# Reshaping an antibody interface with a fungal oxidoreductase

The target, an oxidoreductase from leotiomyceta, possibly one domain of it: MSLPYQKVLLVGATSGIGAALADKLVENGTFVIAAGRRKENLDQFVAKHGNTKAAAAVVDILRLESIPEFAASIIKEHPDLDCVFLNAGV

The starting antibody Fv: VH: EVKLEESGGGLVQPGGSMKLSCVASGITLSDYDNSWVRQSPEKGLEWVAEIDNAGSDGATHYAASVKGRFTISRDDSKSSVYLQMNNLRPEDTGIYYCTTENYDFTPEVYWGQGTSLTVSS VL: DIVLTQSPASLAVSLGQRATISCRASESEIDNLFHFINWFQQRPGQPPKLLIYAGDILESGVPARFSGSGSGTDFSLNIHPMEEDDTAMYFCQQDYSLPFTFGGGTKLEIK

Computed backbone of the complex, before any changes:
């Protein structure tokens, strides 16, 4: 499968559909920055895939209005970021 | 209505074993991180163990004070979380609460009523 | 491990007045732990009940007279106005990293 994105930020990546999407993106060759509130779940995601294919960002995703500012800060750290996925579980 | 019901506590001698159960209704446990938290007068509230949601492969985590003695597990077909406690010590005495948490955009935090464990000779 | 220190251990407040409970965190990986601080209420014979999560967000059904504030490593739970039903133990908790840790508790009473 050919993917249009090389590096993505996935917010809401630690459970459910978001975690499954994160896994599939990495398996298909996308570098994934997994973001969420639970540090240990994000750390497990990075350990599972390796730090050359995945990264973690701990963020208070319970404040949805702060997500754009968070994404901007991630872009500063990862200027090659080419997509942001917001996986809202509500 | 979400409900968590713990059972299996009681009186046990030091060095003994006990298995706690937590039966959930109104939720699918594997969508949540499931934990045990205990409370005693001497140490207050203390996180004991966690089994992660299925999206994080159900990984298990333990407080240093119980690692190697306690085992957390989950059986989705019975909607239950368990805590197997071996080689019990008097400092394990307390009320054990089953908790579930999911903070991915829909903060859901549930606590059971607790089950009492006394480790005494 | 992140150690949470609550003060005072016991507090008596007149009906209608303000109660303030403090929670201070030890060192952590991040400069500001506020959004990972939760507050619990525990009435006698009951399990802890979540009041405030993510520093200052009220749990569903919690009255607006409860509020959380703080930054860095210093946090507060405020109750204003104080009501009879607020007599309980109160605990702060961090959920930034395992092991999750709790403060030692504050007993709040009507004066």
């Amino acid at each position: 499968m050919s993917l249009p994105y090389q590096k993505v930020l996935l917010v809401g990546a630690t459970s459910g559909i978001g975690a499954a999407l994160a896994d599939k993106l990495v398996e298909n060759g996308t570098f994934v920055i997994a973001a969420g509130r639970r540090k240990e779940n994000l750390d497990q995601f990075v350990a599972k895939h390796g730090n050359t294919k995945a990264a973690a960002a701990v963020v208070d995703i319970l404040r949805l209005e702060s997500i754009p500012e968070f994404a901007a800060s991630i872009i500063k750290e990862h200027p090659d970021l080419d997509c942001v996925f917001l996986n809202a579980g509500v | 209505e979400v409900k968590l019901e713990e059972s299996g506590g009681g009186l046990v001698q030091p060095g003994g074993s006990m298995k706690l159960s937590c039966v959930a209704s109104g939720i699918t446990l594997s969508d949540y991180d499931n934990s045990w938290v205990r409370q005693s007068p001497e140490k207050g509230l203390e996180w004991v163990a966690e089994i992660d949601n299925a999206g994080s492969d159900g990984a298990t985590h333990y407080a240093a004070s119980v690692k190697g003695r306690f085992t957390i597990s989950r059986d989705d077909s019975k909607s239950s979380v368990y805590l197997q406690m071996n080689n019990l010590r008097p400092e394990d005495t307390g009320i054990y609460y089953c908790t579930t948490e999911n903070y991915d955009f829909t903060p859901e935090v549930y606590w059971g009523q607790g089950t009492s464990l006394t480790v005494s000779s | 491990d992140i150690v949470l220190t609550q003060s005072p251990a016991s507090l008596a407040v007149s009906l209608g007045q303000r109660a303030t409970i403090s929670c201070r965190a030890s060192e952590s990986e991040i400069d500001n732990l506020f959004h990972f601080i939760n507050w619990f209420q525990q009435r006698p014979g009951q399990p802890p009940k979540l009041l405030i999560y993510a520093g200052d967000i009220l749990e569903s059904g919690v009255p607006a007279r409860f509020s959380g504030s703080g930054s860095g490593t210093d946090f507060s739970l405020n109750i204003h106005p104080m009501e009879e039903d607020d007599t309980a133990m109160y605990f702060c908790q961090q959920d930034y990293s395992l092991p999750f840790t709790f403060g030692g508790g504050t007993k709040l009473e009507i004066k």

The site spans the target's Thr14–Gly16 loop and helical Ala19, the Arg37–Arg38 loop, a helix bearing Glu40, Asn41, Gln44 and Lys48, the Val58–Arg63 stretch, and Gly89. Numbering runs sequentially along each chain. Antibody residues are labelled heavy or light, and all others belong to the target.

All structures and effects here are model predictions, with no binding measured. Each design modifies the incumbent, the best so far. Initially that is the starting Fv, which the model cannot place reliably on the target.

## The light loops and heavy CDR2

Light F36W, in CDR1, outperforms the start in silico and becomes the incumbent. With a pose now defined, the tryptophan lies against Arg37, Val58, Val59 and Asp60 and hydrogen bonds to the Arg37 backbone. Its broader ring and NH donor, which phenylalanine lacks, plausibly anchor the antibody.

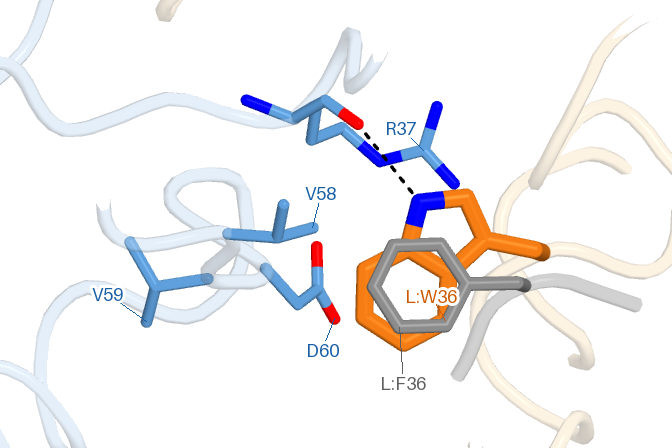
Light F36W beside Arg37, Val58, Val59 and Asp60, with the old side chain gray, the new one orange and target residues blue. Dashes in these pictures mark polar contacts in a single prediction; the text goes by what most predictions agree on, which may be fewer bonds.

Heavy G55T with light Y96E and S97R ranks worse and is dropped. Previously, heavy Gly55 in CDR2 grazed Gly16 and Ala19, while in CDR3 light Tyr96 rested on Lys39 and light Ser97 brushed Lys39 and Glu40. The new charges might seem to complement those residues, but no reliable pose remains to inspect.

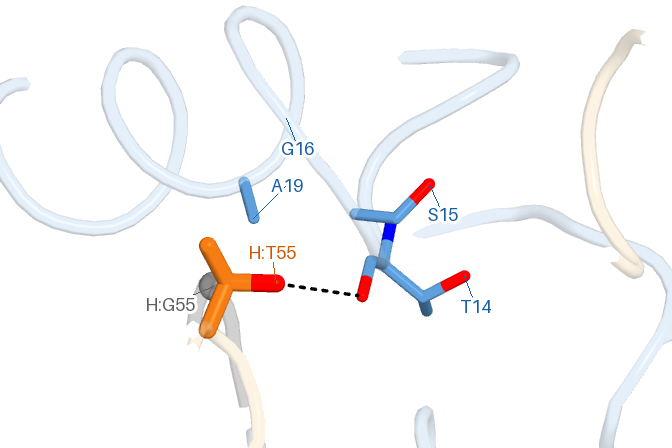
Heavy G55T with Thr14, Ser15, Gly16 and Ala19.

## The heavy loops and the target's arginines

Heavy D33E, N53D, S56G and F105L together give a predicted loss, and the pose becomes uncertain. In the incumbent, which stays, heavy Asp33 pairs with Arg38, heavy Asn53 and Ser56 hydrogen bond to the Thr14 backbone, and heavy Phe105 nestles among Val11, Ile61, Leu64 and Ala88. Disturbing any of these could be responsible.

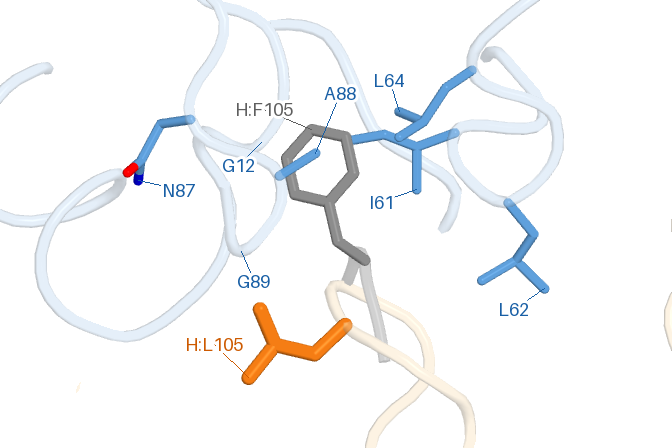
Heavy F105L with Gly12, Ile61, Leu64, Asn87 and Ala88.

Heavy Y103L and F105Y with light I57F are predicted to boost binding, and all carry forward. In heavy CDR3, Tyr105 keeps a ring against Ile61, Asn87 and Ala88 and adds a hydrogen bond to the Val11 backbone, although heavy Leu103 largely gives up tyrosine's contact with Arg37. Light Phe57, in CDR2, covers Leu62 and Arg63, which isoleucine hardly reached. Either new ring could explain the gain.

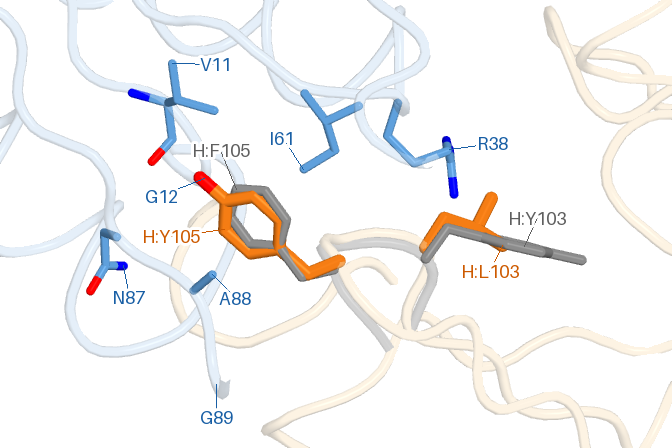
Heavy F105Y and Y103L with Val11, Gly12, Arg38, Ile61, Asn87 and Ala88.

Heavy D52L plus L103Q ranks better and takes over. Heavy Gln103 hydrogen bonds to Arg37 and lies along both it and Arg38, suggesting that a slender polar side chain suits these arginines. Heavy Leu52 packs against Glu40 and Asn41, where aspartate only skimmed Asn41, and removing a negative charge near Glu40 may also help. Heavy Glu101 gains a salt bridge to Arg38.

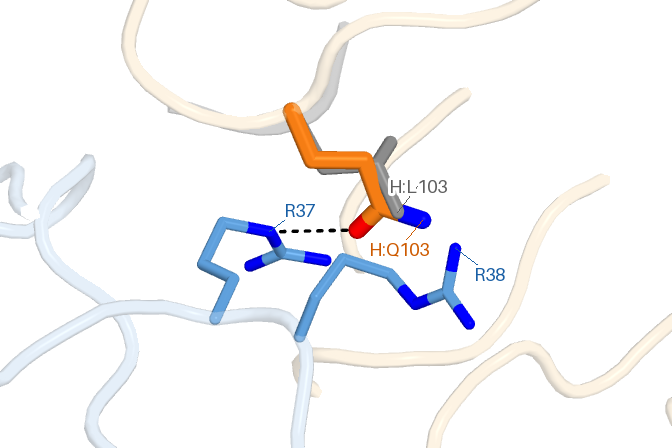
Heavy L103Q with Arg37 and Arg38.

## Around Glu40, Val58 and Leu62

Light Y96G with L98K, both in CDR3, underperforms badly in silico and is discarded. Light Lys98 forms a salt bridge with Glu40, but in place of leucine's packing and backbone hydrogen bond, while light Gly96 loses tyrosine's contact with Val58. The heavy Glu50–Arg38 salt bridge and light His35–Asp60 hydrogen bond also vanish. The new charge pair apparently cannot repay these losses.

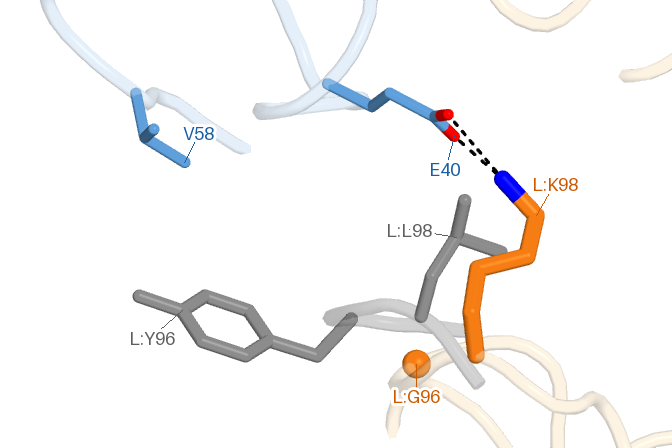
Light L98K and Y96G with Glu40 and Val58.

Heavy G55E, A59V and Y105H with light Y96F yield a predicted gain and form the next incumbent. Heavy Glu55 rests on Ala19 and makes a backbone hydrogen bond with Lys48, both barely reached by glycine. Heavy Val59 keeps alanine's contact with Gln44. Heavy His105 retains Gly89 but not Ala88, and light Phe96 loosens from Val58. Meanwhile, heavy Asp104 engages Ile61 and the Arg37 backbone. The benefit may come from CDR2 or from CDR3 resettling.

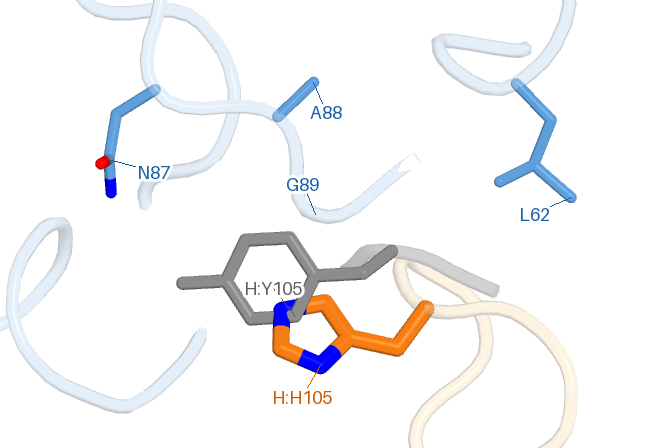
Heavy Y105H with Leu62, Asn87, Ala88 and Gly89.

Light F34P, A54G and F96Y rank about level with the incumbent, which is kept. Light Pro34 loses only a glancing contact with Arg63, light Gly54 preserves alanine's backbone hydrogen bond to it, and light Tyr96 remains peripheral, as phenylalanine was. Light His35 picks up a hydrogen bond to Arg63. These side chains seem to contribute little, unless their effects cancel.

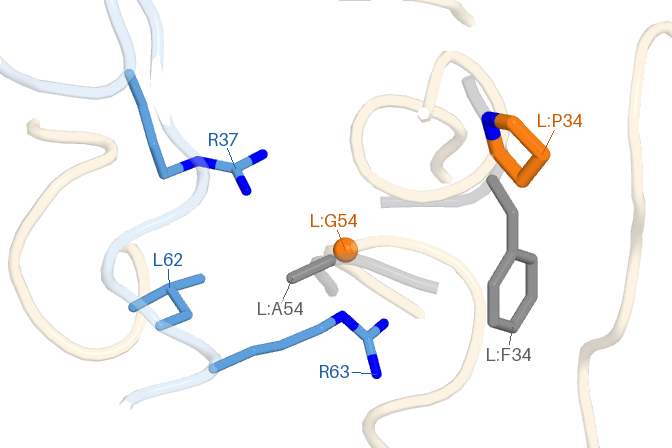
Light A54G and F34P with Arg37, Leu62 and Arg63.

Light F57H alone is predicted to diminish binding, so phenylalanine stays. The smaller, more polar ring only skims Leu62 and Arg63, and light His35 loses its hydrogen bond to Asp60. Isoleucine also made little contact here, suggesting that this patch favors a broad nonpolar ring.

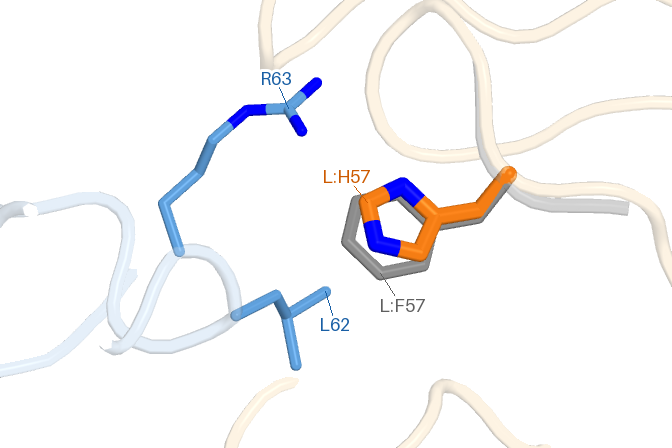
Light F57H with Leu62 and Arg63.

## The Thr14 loop and the Glu40–Lys48 helix

Heavy L52N and E101Y with light F34D rank far worse, leaving the incumbent in place and no trustworthy pose. Heavy Leu52 had packed against Glu40 and Asn41, whereas heavy Glu101 and light Phe34 only brushed Arg38 and Arg63. Losing the leucine is a reasonable suspect, but is not tested separately.

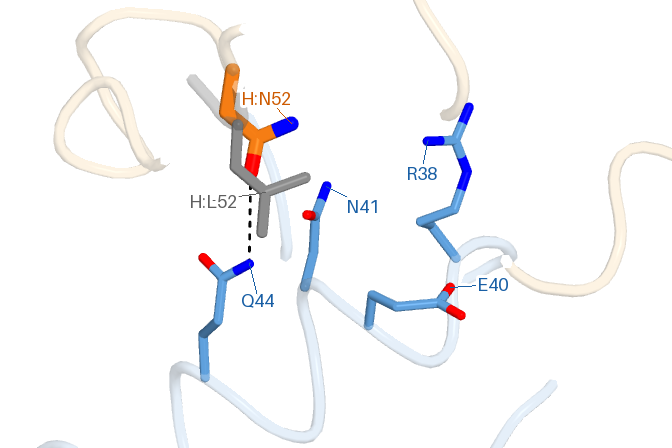
Heavy L52N with Arg38, Glu40, Asn41 and Gln44.

Heavy N102Y, in CDR3, brings a large predicted loss by itself and is rejected. Asparagine hydrogen bonded to Ser15, while tyrosine merely grazes Ser15 and Gly16. Heavy Asp104 gains backbone partners at Ala13 and Thr14, but heavy Gln103 loses its backbone hydrogen bond with Arg37. The bulky ring probably displaces the loop.

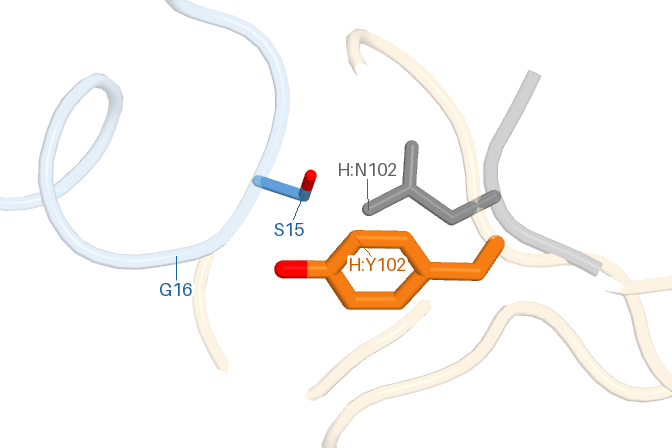
Heavy N102Y with Ser15 and Gly16.

Heavy S56D and D57E with light H35K fall far behind the incumbent in silico. Heavy Asp56 keeps serine's contacts, but the longer heavy Glu57 loses aspartate's salt bridge to Lys48. Light Lys35 still touches Asp60 without histidine's hydrogen bond. Heavy Leu52 also leaves Glu40, and heavy Asn53 releases the Thr14 backbone. Geometry seems to matter even where the charge looks suitable.

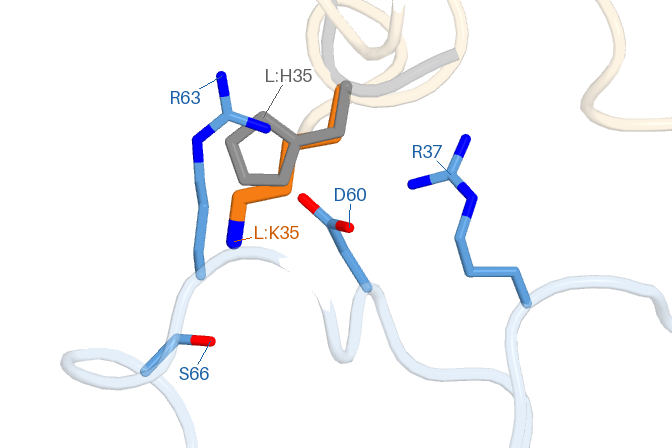
Light H35K with Arg37, Asp60, Arg63 and Ser66.

Heavy N102Y combined with H105Y ranks much worse and is set aside. Heavy Tyr105 touches Ala88 instead of histidine's Gly89, while the hydrogen bonds from heavy 102 to Ser15 and heavy Gln103 to Arg37 disappear again. Since N102Y alone is similarly costly, it could account for the result.

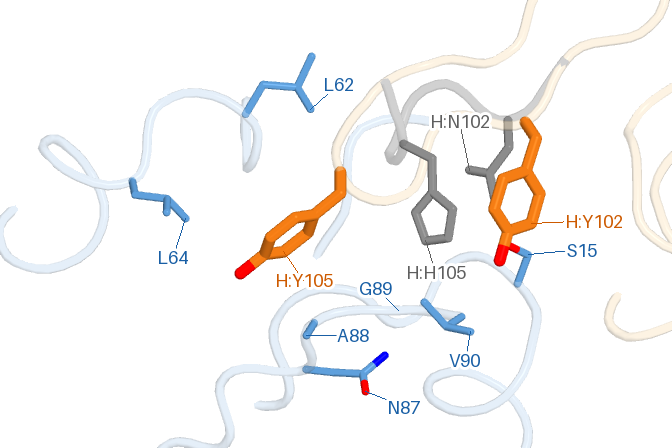
Heavy H105Y and N102Y with Ser15, Asn87, Ala88 and Gly89.

For heavy L52G, S56G and Q103Y, the predicted loss is again large, and none is kept. The glycines give up packing on Glu40 and Asn41 and serine's hydrogen bond to Asn41. Heavy Tyr103 contacts Arg38 but lets go of Arg37, and heavy Asp33 and Asn53 lose hydrogen bonds. Support is stripped from both the helix and the arginine loop, so blame cannot be apportioned.

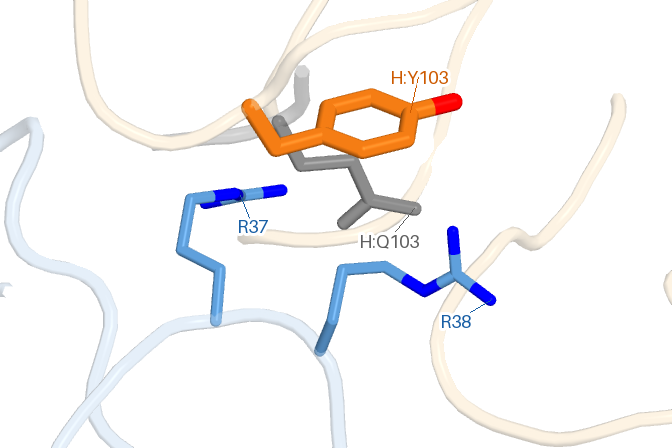
Heavy Q103Y with Arg37 and Arg38.

Heavy E50W, N53D, D57Y and E101R underperform severely in silico and are discarded, with no dependable pose. Heavy Glu50 and Asp57 had formed salt bridges with Arg38 and Lys48, and heavy Asn53 had bonded to the Thr14 backbone. Removing those acids while placing heavy Arg101 near Arg38 probably spoils the charge match.

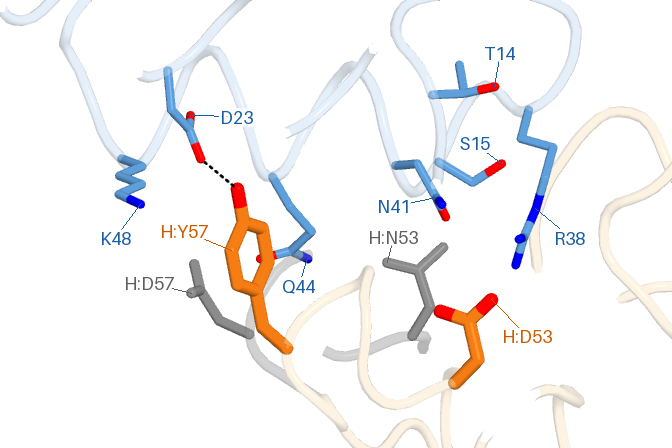
Heavy D57Y and N53D with Thr14, Ser15, Arg38, Gln44 and Lys48.

Heavy S56A with H105Y ranks worse than the incumbent. Heavy Tyr105 reaches well beyond histidine's contact with Gly89, packing against Ile61 and Ala88 and hydrogen bonding to the Gly12 and Asn87 backbones. However, heavy Ala56 cannot make serine's hydrogen bond to Asn41, and heavy Asn102 loses Ser15. Those polar contacts may outweigh the extra packing.

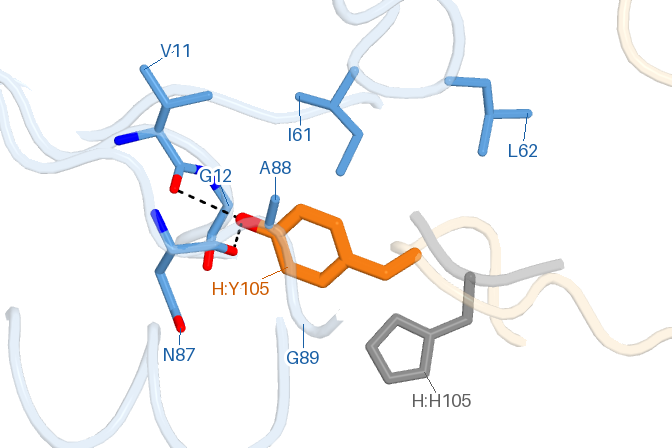
Heavy H105Y with Gly12, Ile61, Asn87, Ala88 and Gly89.

## What the target asks of a binder

The best design overall carries heavy D52L, G55E, A59V, Y103Q and F105H with light F36W, I57F and Y96F. It ranks far better than the start, and its interface is confidently predicted.

Its sequence: VH: EVKLEESGGGLVQPGGSMKLSCVASGITLSDYDNSWVRQSPEKGLEWVAEILNAESDGVTHYAASVKGRFTISRDDSKSSVYLQMNNLRPEDTGIYYCTTENQDHTPEVYWGQGTSLTVSS VL: DIVLTQSPASLAVSLGQRATISCRASESEIDNLFHWINWFQQRPGQPPKLLIYAGDFLESGVPARFSGSGSGTDFSLNIHPMEEDDTAMYFCQQDFSLPFTFGGGTKLEIK

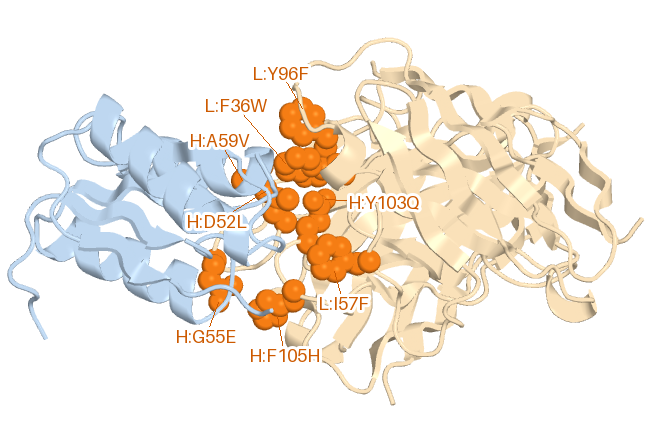
The whole complex, with the target pale blue, the antibody pale orange and side chains that differ from the start as orange spheres.

Substitutions made singly give the clearest lessons. The predictions favor tryptophan at light 36 against Arg37 and Val58–Asp60, phenylalanine over histidine at light 57 against Leu62 and Arg63, and a compact hydrogen-bonding asparagine rather than tyrosine at heavy 102 beside Ser15.

Less directly, they favor acids facing the target's basic residues: heavy Asp33 and Glu50 at Arg38, heavy Asp57 at Lys48, and light Asp56 at Arg63. Leucines at heavy 52 and light 98 pack around Glu40. Polar side chains complete the fit, with heavy Asn53 at Thr14, heavy Ser56 at Asn41, heavy Gln103 and Asp104 at Arg37, and light His35 at Asp60. Heavy 105 accommodates several rings, with no preference isolated.

The predictions argue against bulk at heavy 102, trimming contacting side chains to glycine, removing the paired acids, and trading established packing or hydrogen bonds for a charge that merely looks complementary.